Student: Which surface of the target, a GOLD domain-containing protein from Clostridium, does this nanobody cover?

The target sequence is MRGKSLIILFMGILLSLSGCSKDNNEKMNQGNTINYEAKVESKENLPTSVDLSEFNITKSEDEISGVMFMPRDTRDSWELRFEKFRGTHTMSKLKLDKEQSVKLQYSSKIESGKLVFLILDKGGNILKFVEGSKEEIVELTAPEVGEYTLKVVGDEATGGEVVVKFK

The starting nanobody is QVQLQESGGGSVQAGGSLRLSCVASGSNLDIIISDWYRQAPGKQRELVAGILSDGTTFYGDFVKGRFTISRDNAKNTVYLQMDSLKPEDTAVYYCAALVFVGPREYTFYWGHGTQVTVSS

Modelled complex:
Amino acid sequence: MRGKSLIILFMGILLSLSGCSKDNNEKMNQGNTINYEAKVESKENLPTSVDLSEFNITKSEDEISGVMFMPRDTRDSWELRFEKFRGTHTMSKLKLDKEQSVKLQYSSKIESGKLVFLILDKGGNILKFVEGSKEEIVELTAPEVGEYTLKVVGDEATGGEVVVKFK
Amino acid sequence: QVQLQESGGGSVQAGGSLRLSCVASGSNLDIIISDWYRQAPGKQRELVAGILSDGTTFYGDFVKGRFTISRDNAKNTVYLQMDSLKPEDTAVYYCAALVFVGPREYTFYWGHGTQVTVSS
Repeated sequence: MRGKSLIILFMGILLSLSGCSKDNNEKMNQGNTINYEAKVESKENLPTSVDLSEFNITKSEDEISGVMFMPRDTRDSWELRFEKFRGTHTMSKLKLDKEQSVKLQYSSKIESGKLVFLILDKGGNILKFVEGSKEEIVELTAPEVGEYTLKVVGDEATGGEVVVKFK
Repeated sequence: QVQLQESGGGSVQAGGSLRLSCVASGSNLDIIISDWYRQAPGKQRELVAGILSDGTTFYGDFVKGRFTISRDNAKNTVYLQMDSLKPEDTAVYYCAALVFVGPREYTFYWGHGTQVTVSS
């Protein structure tokens, strides 16, 4: 079953998020969980080589500039293929209760550019991230009841394929 | 919405067996993942076992082959067969379900819990 592709030709600068410059070390040593809103003001605290301040990662609507951008969803998997991708794409949303765990098989490859997979909580905190071409199991245990967003960000990524599925 | 009701809990001597059942009912039974969790006094809930809609199963490391999750789709029922029980398996056991509610949207539900007590 194919999902809908939304192409948005808008490349705005995402500088409206506040950051915290004094917290340069306490959250970056706890794996992939950080408060994105606190980091926008200081690029040295970003967890990834992608400059996430250039993207509206907390917006629910996708913002995509792409070539042959082809998402495909089933009940238990979400796939994406593209020749070129810049922007954000929501792979899925999970409404989880506190302490609920899910496992996701994540697989991705790109030929060039940058790609990051994110799991965000409803407050915009990045709980998990995976950069570049990777195959791995991503586990999420929900710290709070709420909606968790699975999202990819592409920064001039080319020749890409992303597959996420329940494991 | 979805309601989950566990049964089959109780007391058993160490080395014994119990079989838990979880019956799902409600207006939407498009379940993607069925899980069992447990919570011992003073501890966080922990995942015991899960089964995906395609039949794929997984288990927490502490299970070590002692428990088996299974499903009967005709009865909307998930089972946890617990063998070789140890006193440290004493806990409230909860079933849980992740339900497909629409494209790219999933909602999690808890059961009510059933007590399992293993005497040494």

Tutor: It covers the target strands around K93 to Q100, the loop bearing R75, and the C-terminal end around F166. Numbering runs sequentially along each chain, with no antibody scheme. All structures and effects on binding here are computed rather than measured. Each mutant is made from the best design so far, the incumbent, and compared with it.

Student: What does Y106T in CDR3 do?

Tutor: It is predicted to weaken binding greatly. The tyrosine lies against target R75, W78, L94 and F166, hydrogen bonding to W78 and the R75 backbone. Threonine keeps the backbone bonds to target K93 and K95 and still meets L94 and F166, but reaches neither R75 nor W78. The large ring and its hydroxyl seem to matter.

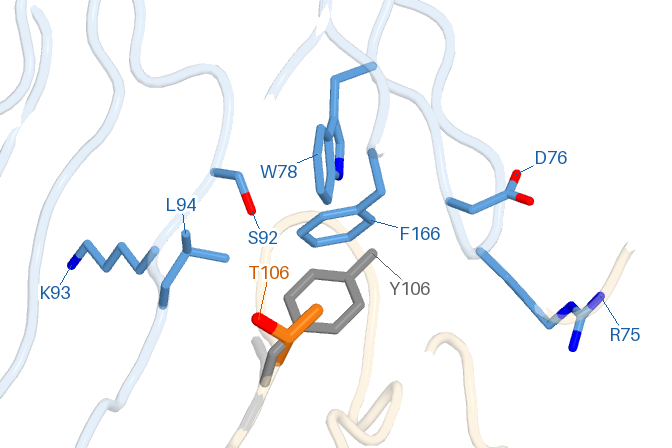
Y106T near target R75, W78, L94 and F166, with the old side chain gray, the new one orange and target residues blue. Each close-up shows one of several predicted models, with close polar atoms joined by dashes; the discussion ignores those that don't recur across predictions.

Student: What about I33N/L98T, in CDR1 and CDR3?

Tutor: Predicted affinity decreases. Both original side chains rest on target F166, whereas asparagine finds no lasting partner and threonine only grazes target Q100. Polar groups probably cover that aromatic ring poorly, though the two effects cannot be separated.

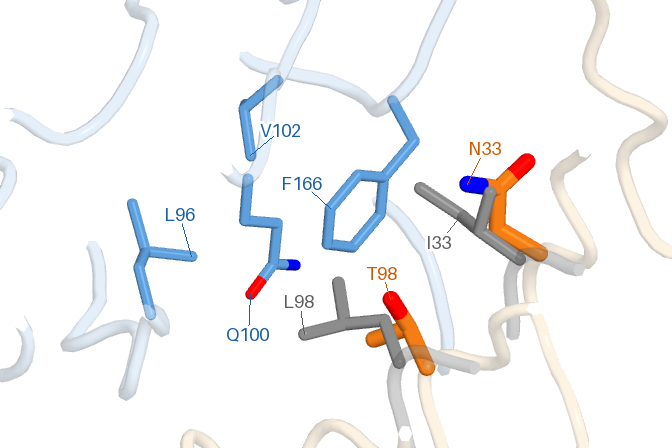
I33N/L98T with target L96, Q100, V102 and F166.

Student: And D35I/T107N?

Tutor: The pair is strongly disfavored by the calculation. Binder D35 in CDR1 skims target S101, and binder T107 in CDR3 leans on target K95. The mutant has no reliable pose, so the cause is unclear.

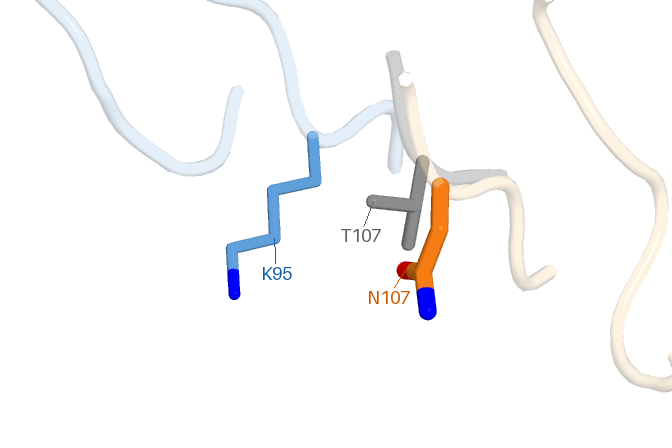
T107N beside target K95.

Student: How does I32V/S53A fare?

Tutor: Predicted affinity is essentially unchanged. Valine in CDR1 meets target R75 and F166 just as isoleucine does, and the CDR2 serine only brushes target R75 and D76. Trimming them appears to cost little, but the starting design stays the incumbent.

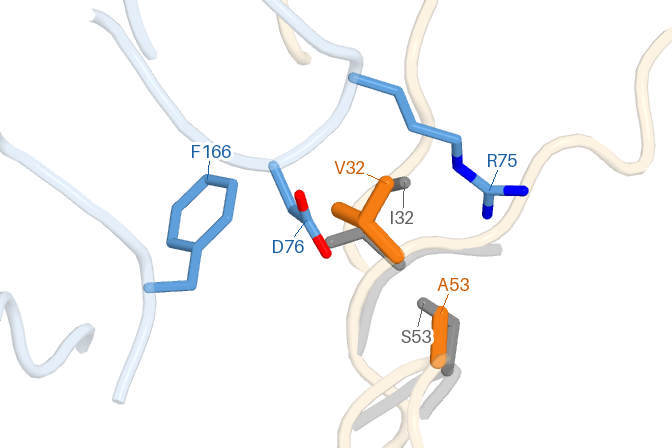
I32V/S53A near target R75, D76 and F166.

Student: What happens with L52R/R104N?

Tutor: It is predicted to impair binding. In CDR2, arginine gains a hydrogen bond to the target K167 backbone but gives up leucine's contact with target F166. In CDR3, asparagine replaces a salt bridge to target D73 with a hydrogen bond and no longer lies along target M91. Either loss could contribute.

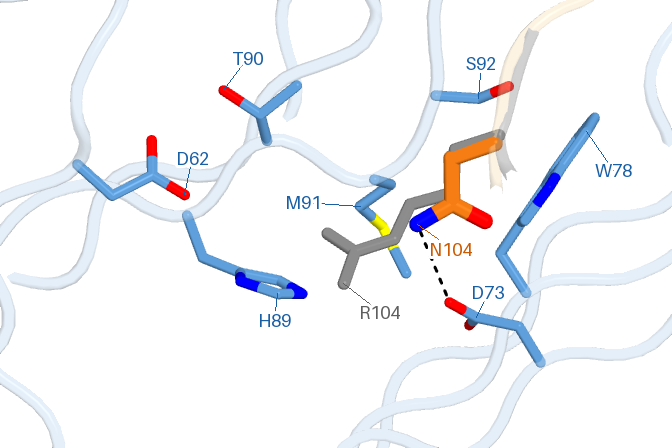
R104N near target D73, T90, M91 and S92.

Student: What about T107D?

Tutor: It is predicted to strengthen binding, and this mutant becomes the incumbent. The contacts do not explain why: threonine touches target K95, while aspartate has no persistent partner. A negative charge may suit the neighborhood of target K93 and K95, but that is an inference.

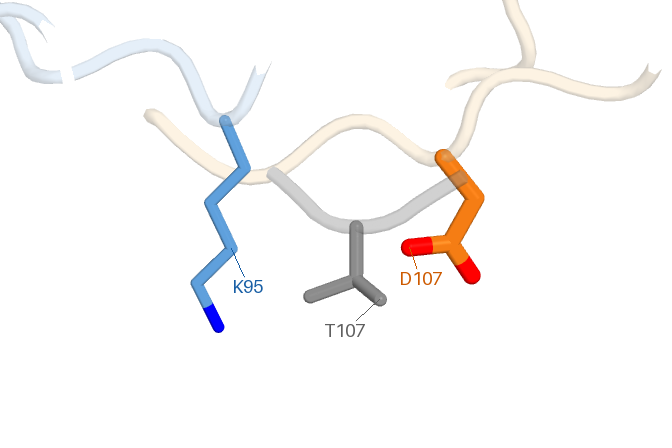
T107D beside target K95.

Student: And F100L in CDR3?

Tutor: The calculation has no real preference, so the change is not kept. The pose shifts, yet leucine sits against target R75 as phenylalanine does, suggesting that this contact needs no aromatic ring.

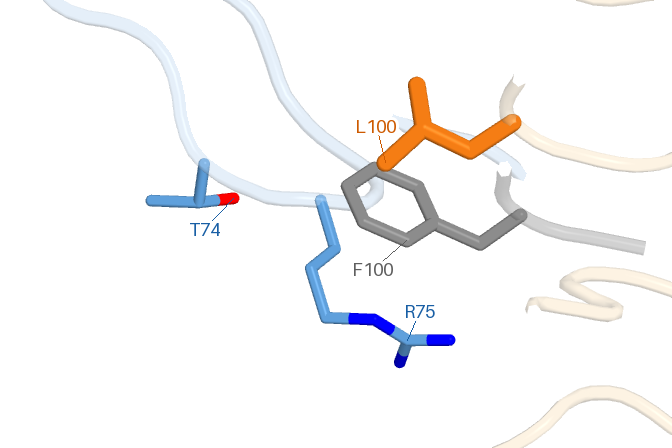
F100L near target T74 and R75.

Student: What comes of L52K/R104G?

Tutor: Predicted binding stays about level, and the incumbent stands. Glycine forfeits the salt bridge to target D73 and hydrogen bonds to the target T90 and M91 backbone. Lysine gains a salt bridge to target D76 and a bond to the F166 backbone, though it nears the like-charged target K165. Gains may offset losses; in any case, binder R104 is dispensable in this combination.

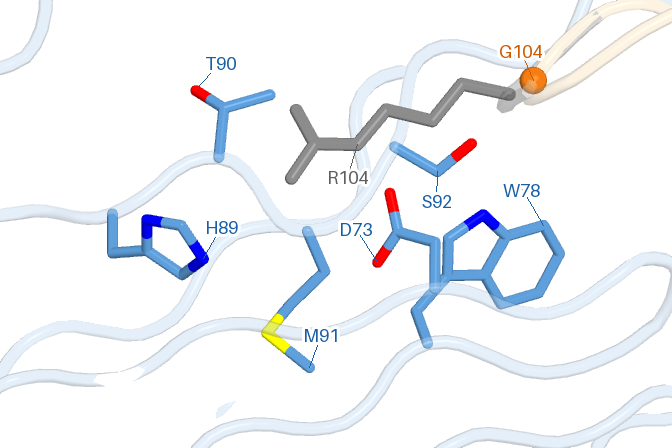
R104G near target D73, T90, M91 and S92.

Student: How about D30P/L98K?

Tutor: Predicted affinity decreases sharply, and no trustworthy pose emerges. In the incumbent, binder D30 in CDR1 pairs with target R75, and binder L98 covers target F166. Proline cannot form that salt bridge and lysine brings charge to a hydrophobic contact, so both are plausible causes.

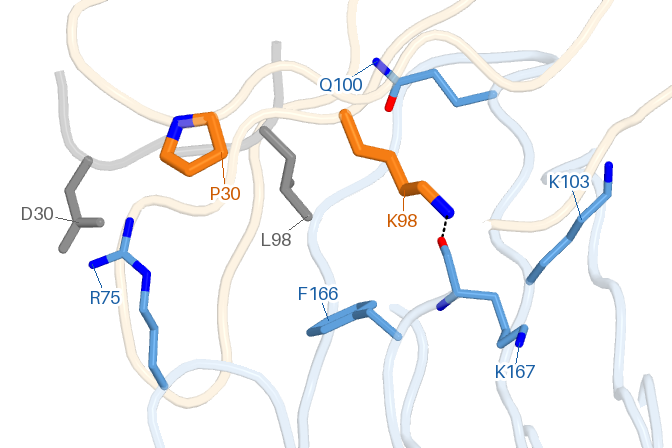
D30P/L98K with target R75, Q100 and F166.

Student: What does F58D/G102S do?

Tutor: It is predicted to boost binding, making this the new incumbent. In CDR2, phenylalanine hardly reaches target K103 and K167, whereas aspartate forms a salt bridge with K103. Binder position 102 in CDR3 has no stable contact before or after. The charge pair is the likelier explanation, although the two changes arrive together.

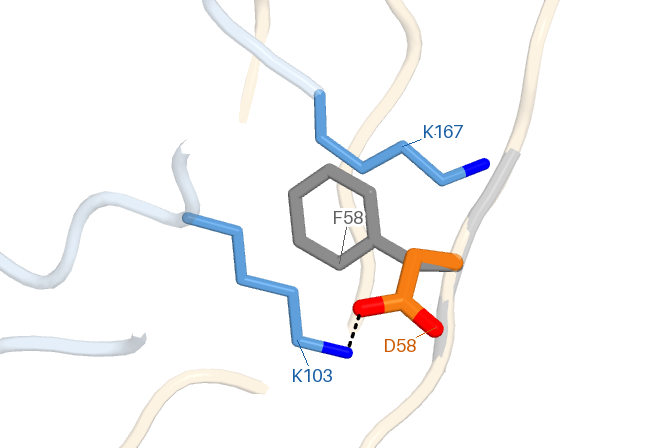
F58D near target K103 and K167.

Student: And P103Y/Y106I?

Tutor: It is predicted to diminish binding severely, with no dependable pose. Binder P103 only grazes target D73, though it may shape CDR3. Isoleucine lacks the ring and hydroxyl that binder Y106 presents to target W78, L94, F166 and the R75 backbone. That fits the Y106T result, without clearing P103Y.

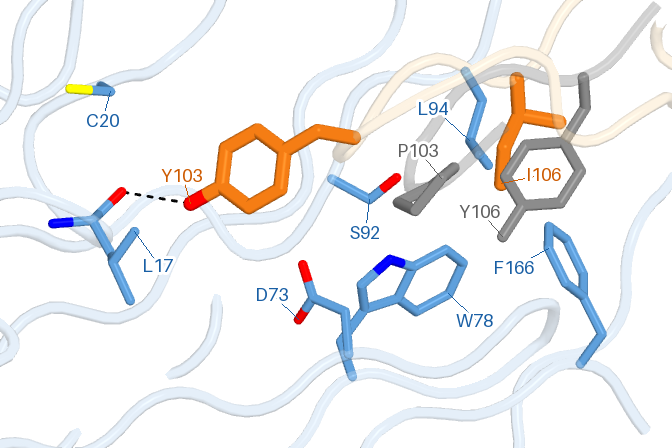
P103Y/Y106I with target D73, W78, L94 and F166.

Student: What about D30P/D58P?

Tutor: The calculation strongly disfavors it and cannot place it with confidence. The two aspartates form salt bridges with target R75 and K103, respectively. Prolines can supply neither and may also distort the binder's backbone.

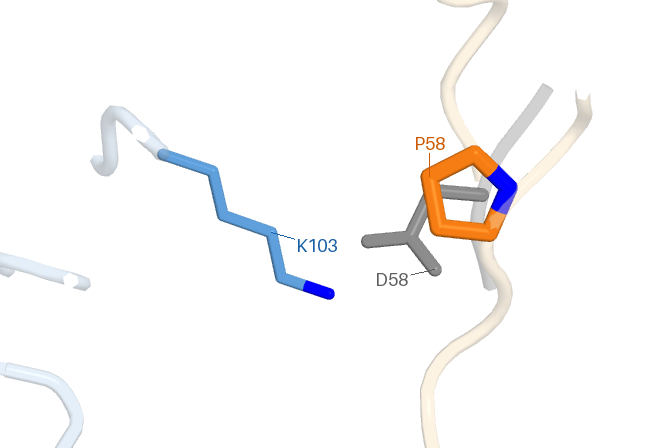
D58P near target K103, with the mutant laid onto the incumbent's pose.

Student: How does R104M/F108Q fare?

Tutor: It is predicted to weaken binding greatly. Methionine touches target T90 but loses the salt bridge to target D73. Glutamine in CDR3 hydrogen bonds to target Q100 but loses phenylalanine's contact with target D97. Since an earlier mutant tolerates losing binder R104, I suspect F108Q, though it is not isolated.

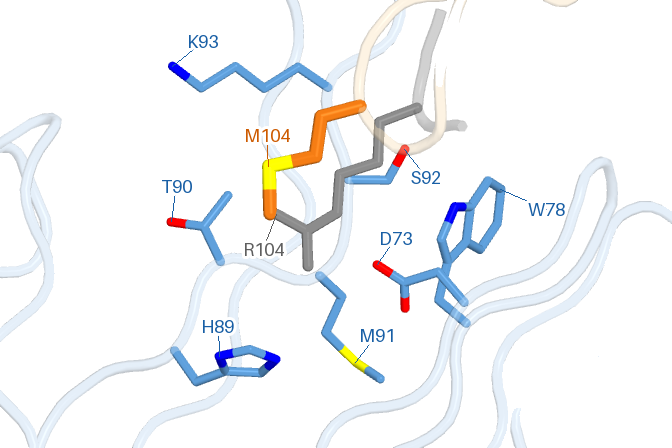
R104M near target D73, T90 and M91.

Student: And D30Y/F108Q?

Tutor: Predicted affinity decreases steeply. Tyrosine lies against target R75 without a salt bridge, and glutamine again bonds to target Q100 while leaving D97. The pose shifts, and binder R45 in the framework loses its salt bridge to target E99. The new hydrogen bond apparently cannot make up for these losses.

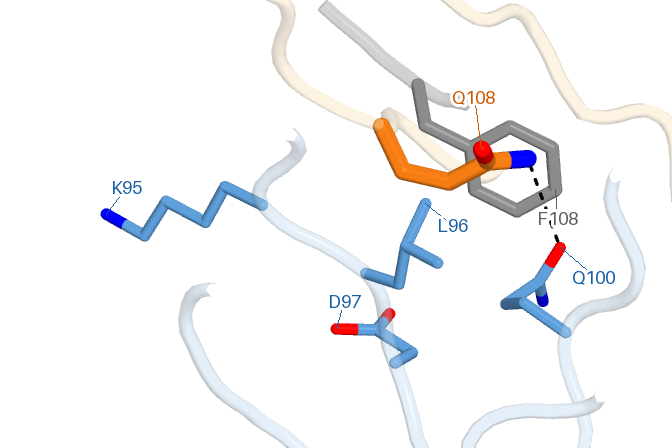
F108Q near target K95, L96, D97 and Q100.

Student: What does V101T in CDR3 do?

Tutor: It is predicted to impair binding. Neither side chain holds a contact with the target, so there is no direct explanation. Binder S53 loses a hydrogen bond to target R75, which may reflect an indirect effect on loop positions.

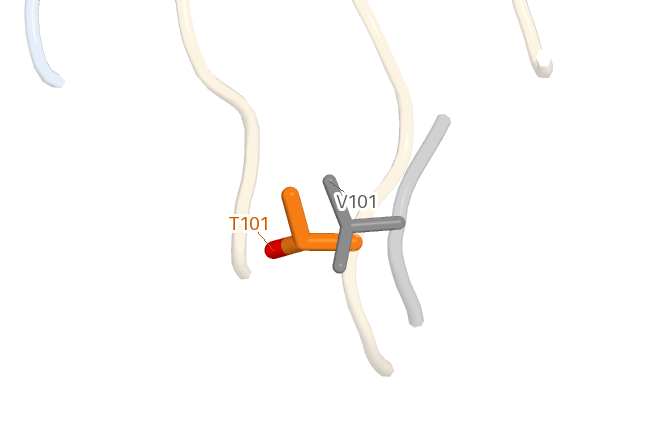
V101T, with no target residue close enough to be drawn.

Student: What about D58Y?

Tutor: Predicted affinity decreases. The salt bridge to target K103 disappears, and tyrosine merely skims target K103 and K167, like the original phenylalanine. This single change supports the idea that these lysines favor an acid over an aromatic ring.

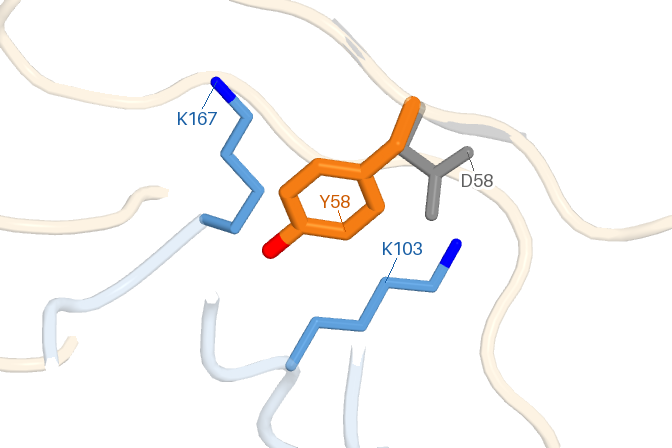
D58Y near target K103 and K167.

Student: And D30H/I33V?

Tutor: It is predicted to diminish binding greatly. Histidine scarcely meets target R75, where aspartate forms a salt bridge, and the shorter valine loses hold of target F166. Binder I32 picks up a contact with F166, apparently not enough to compensate. Either change could be responsible.

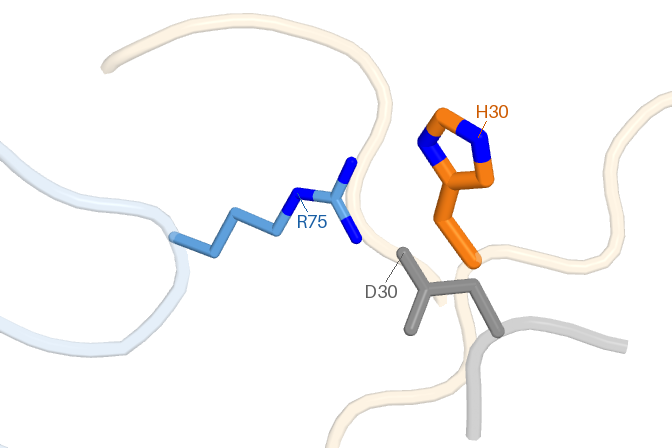
D30H beside target R75.

Student: What happens with A96S/F100L?

Tutor: It is favored by the calculation and becomes the incumbent. In CDR3, serine lightly touches target Q100, where alanine has no lasting contact, and leucine stays against target R75. Binder R104 gains backbone hydrogen bonds to target S92 and K93, and binder I32 meets target F166. F100L alone is neutral on an earlier incumbent, so the gain could come from A96S, the combination or the altered background.

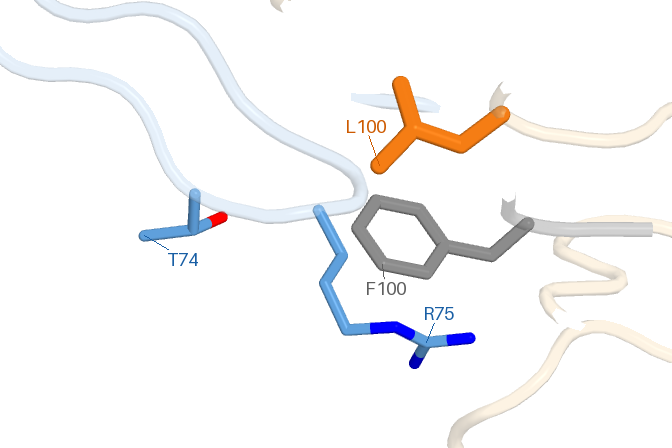
F100L near target T74 and R75.

Student: Which design is best overall?

Tutor: That one, carrying F58D/A96S/F100L/G102S/T107D. It has a confidently modelled interface and is predicted to bind far better than the start.

Its sequence is QVQLQESGGGSVQAGGSLRLSCVASGSNLDIIISDWYRQAPGKQRELVAGILSDGTTDYGDFVKGRFTISRDNAKNTVYLQMDSLKPEDTAVYYCSALVLVSPREYDFYWGHGTQVTVSS

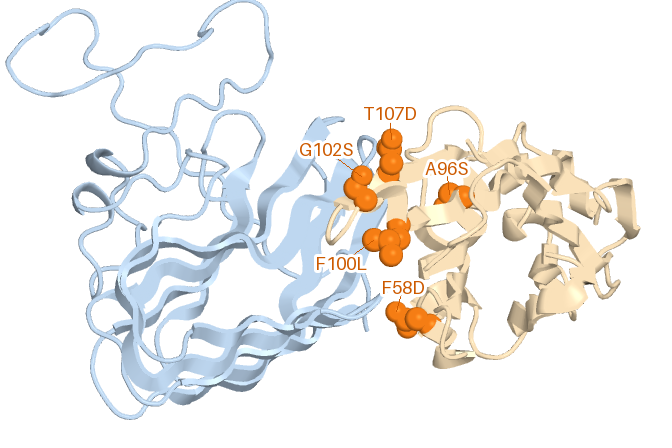
The final complex, with the target pale blue, the binder pale orange and side chains that differ from the start as orange spheres.

Student: So what does this target want from a binder?

Tutor: The predictions favor a CDR3 that pairs its backbone with target K93 and K95 and sets binder Y106 against target W78, L94 and F166. They favor hydrophobic side chains at binder 33 and 98 over target F166, and phenylalanine at binder 108 by target D97 and Q100, though that evidence comes from paired changes. Around this core they favor aspartates at binder 30, 58 and 107, near target R75, K103 and K95, respectively. Framework residues Y37, R45 and W110 also hold the target's D97 to S101 stretch, but are untested.

Binder 100 accepts leucine or phenylalanine, and 32 and 104 show some latitude. The calculations argue against shrinking binder 106, making the F166 patch's partners polar, giving up the acids at binder 30 and 58, or swapping binder V101 for threonine, even though it has no steady contact with the target.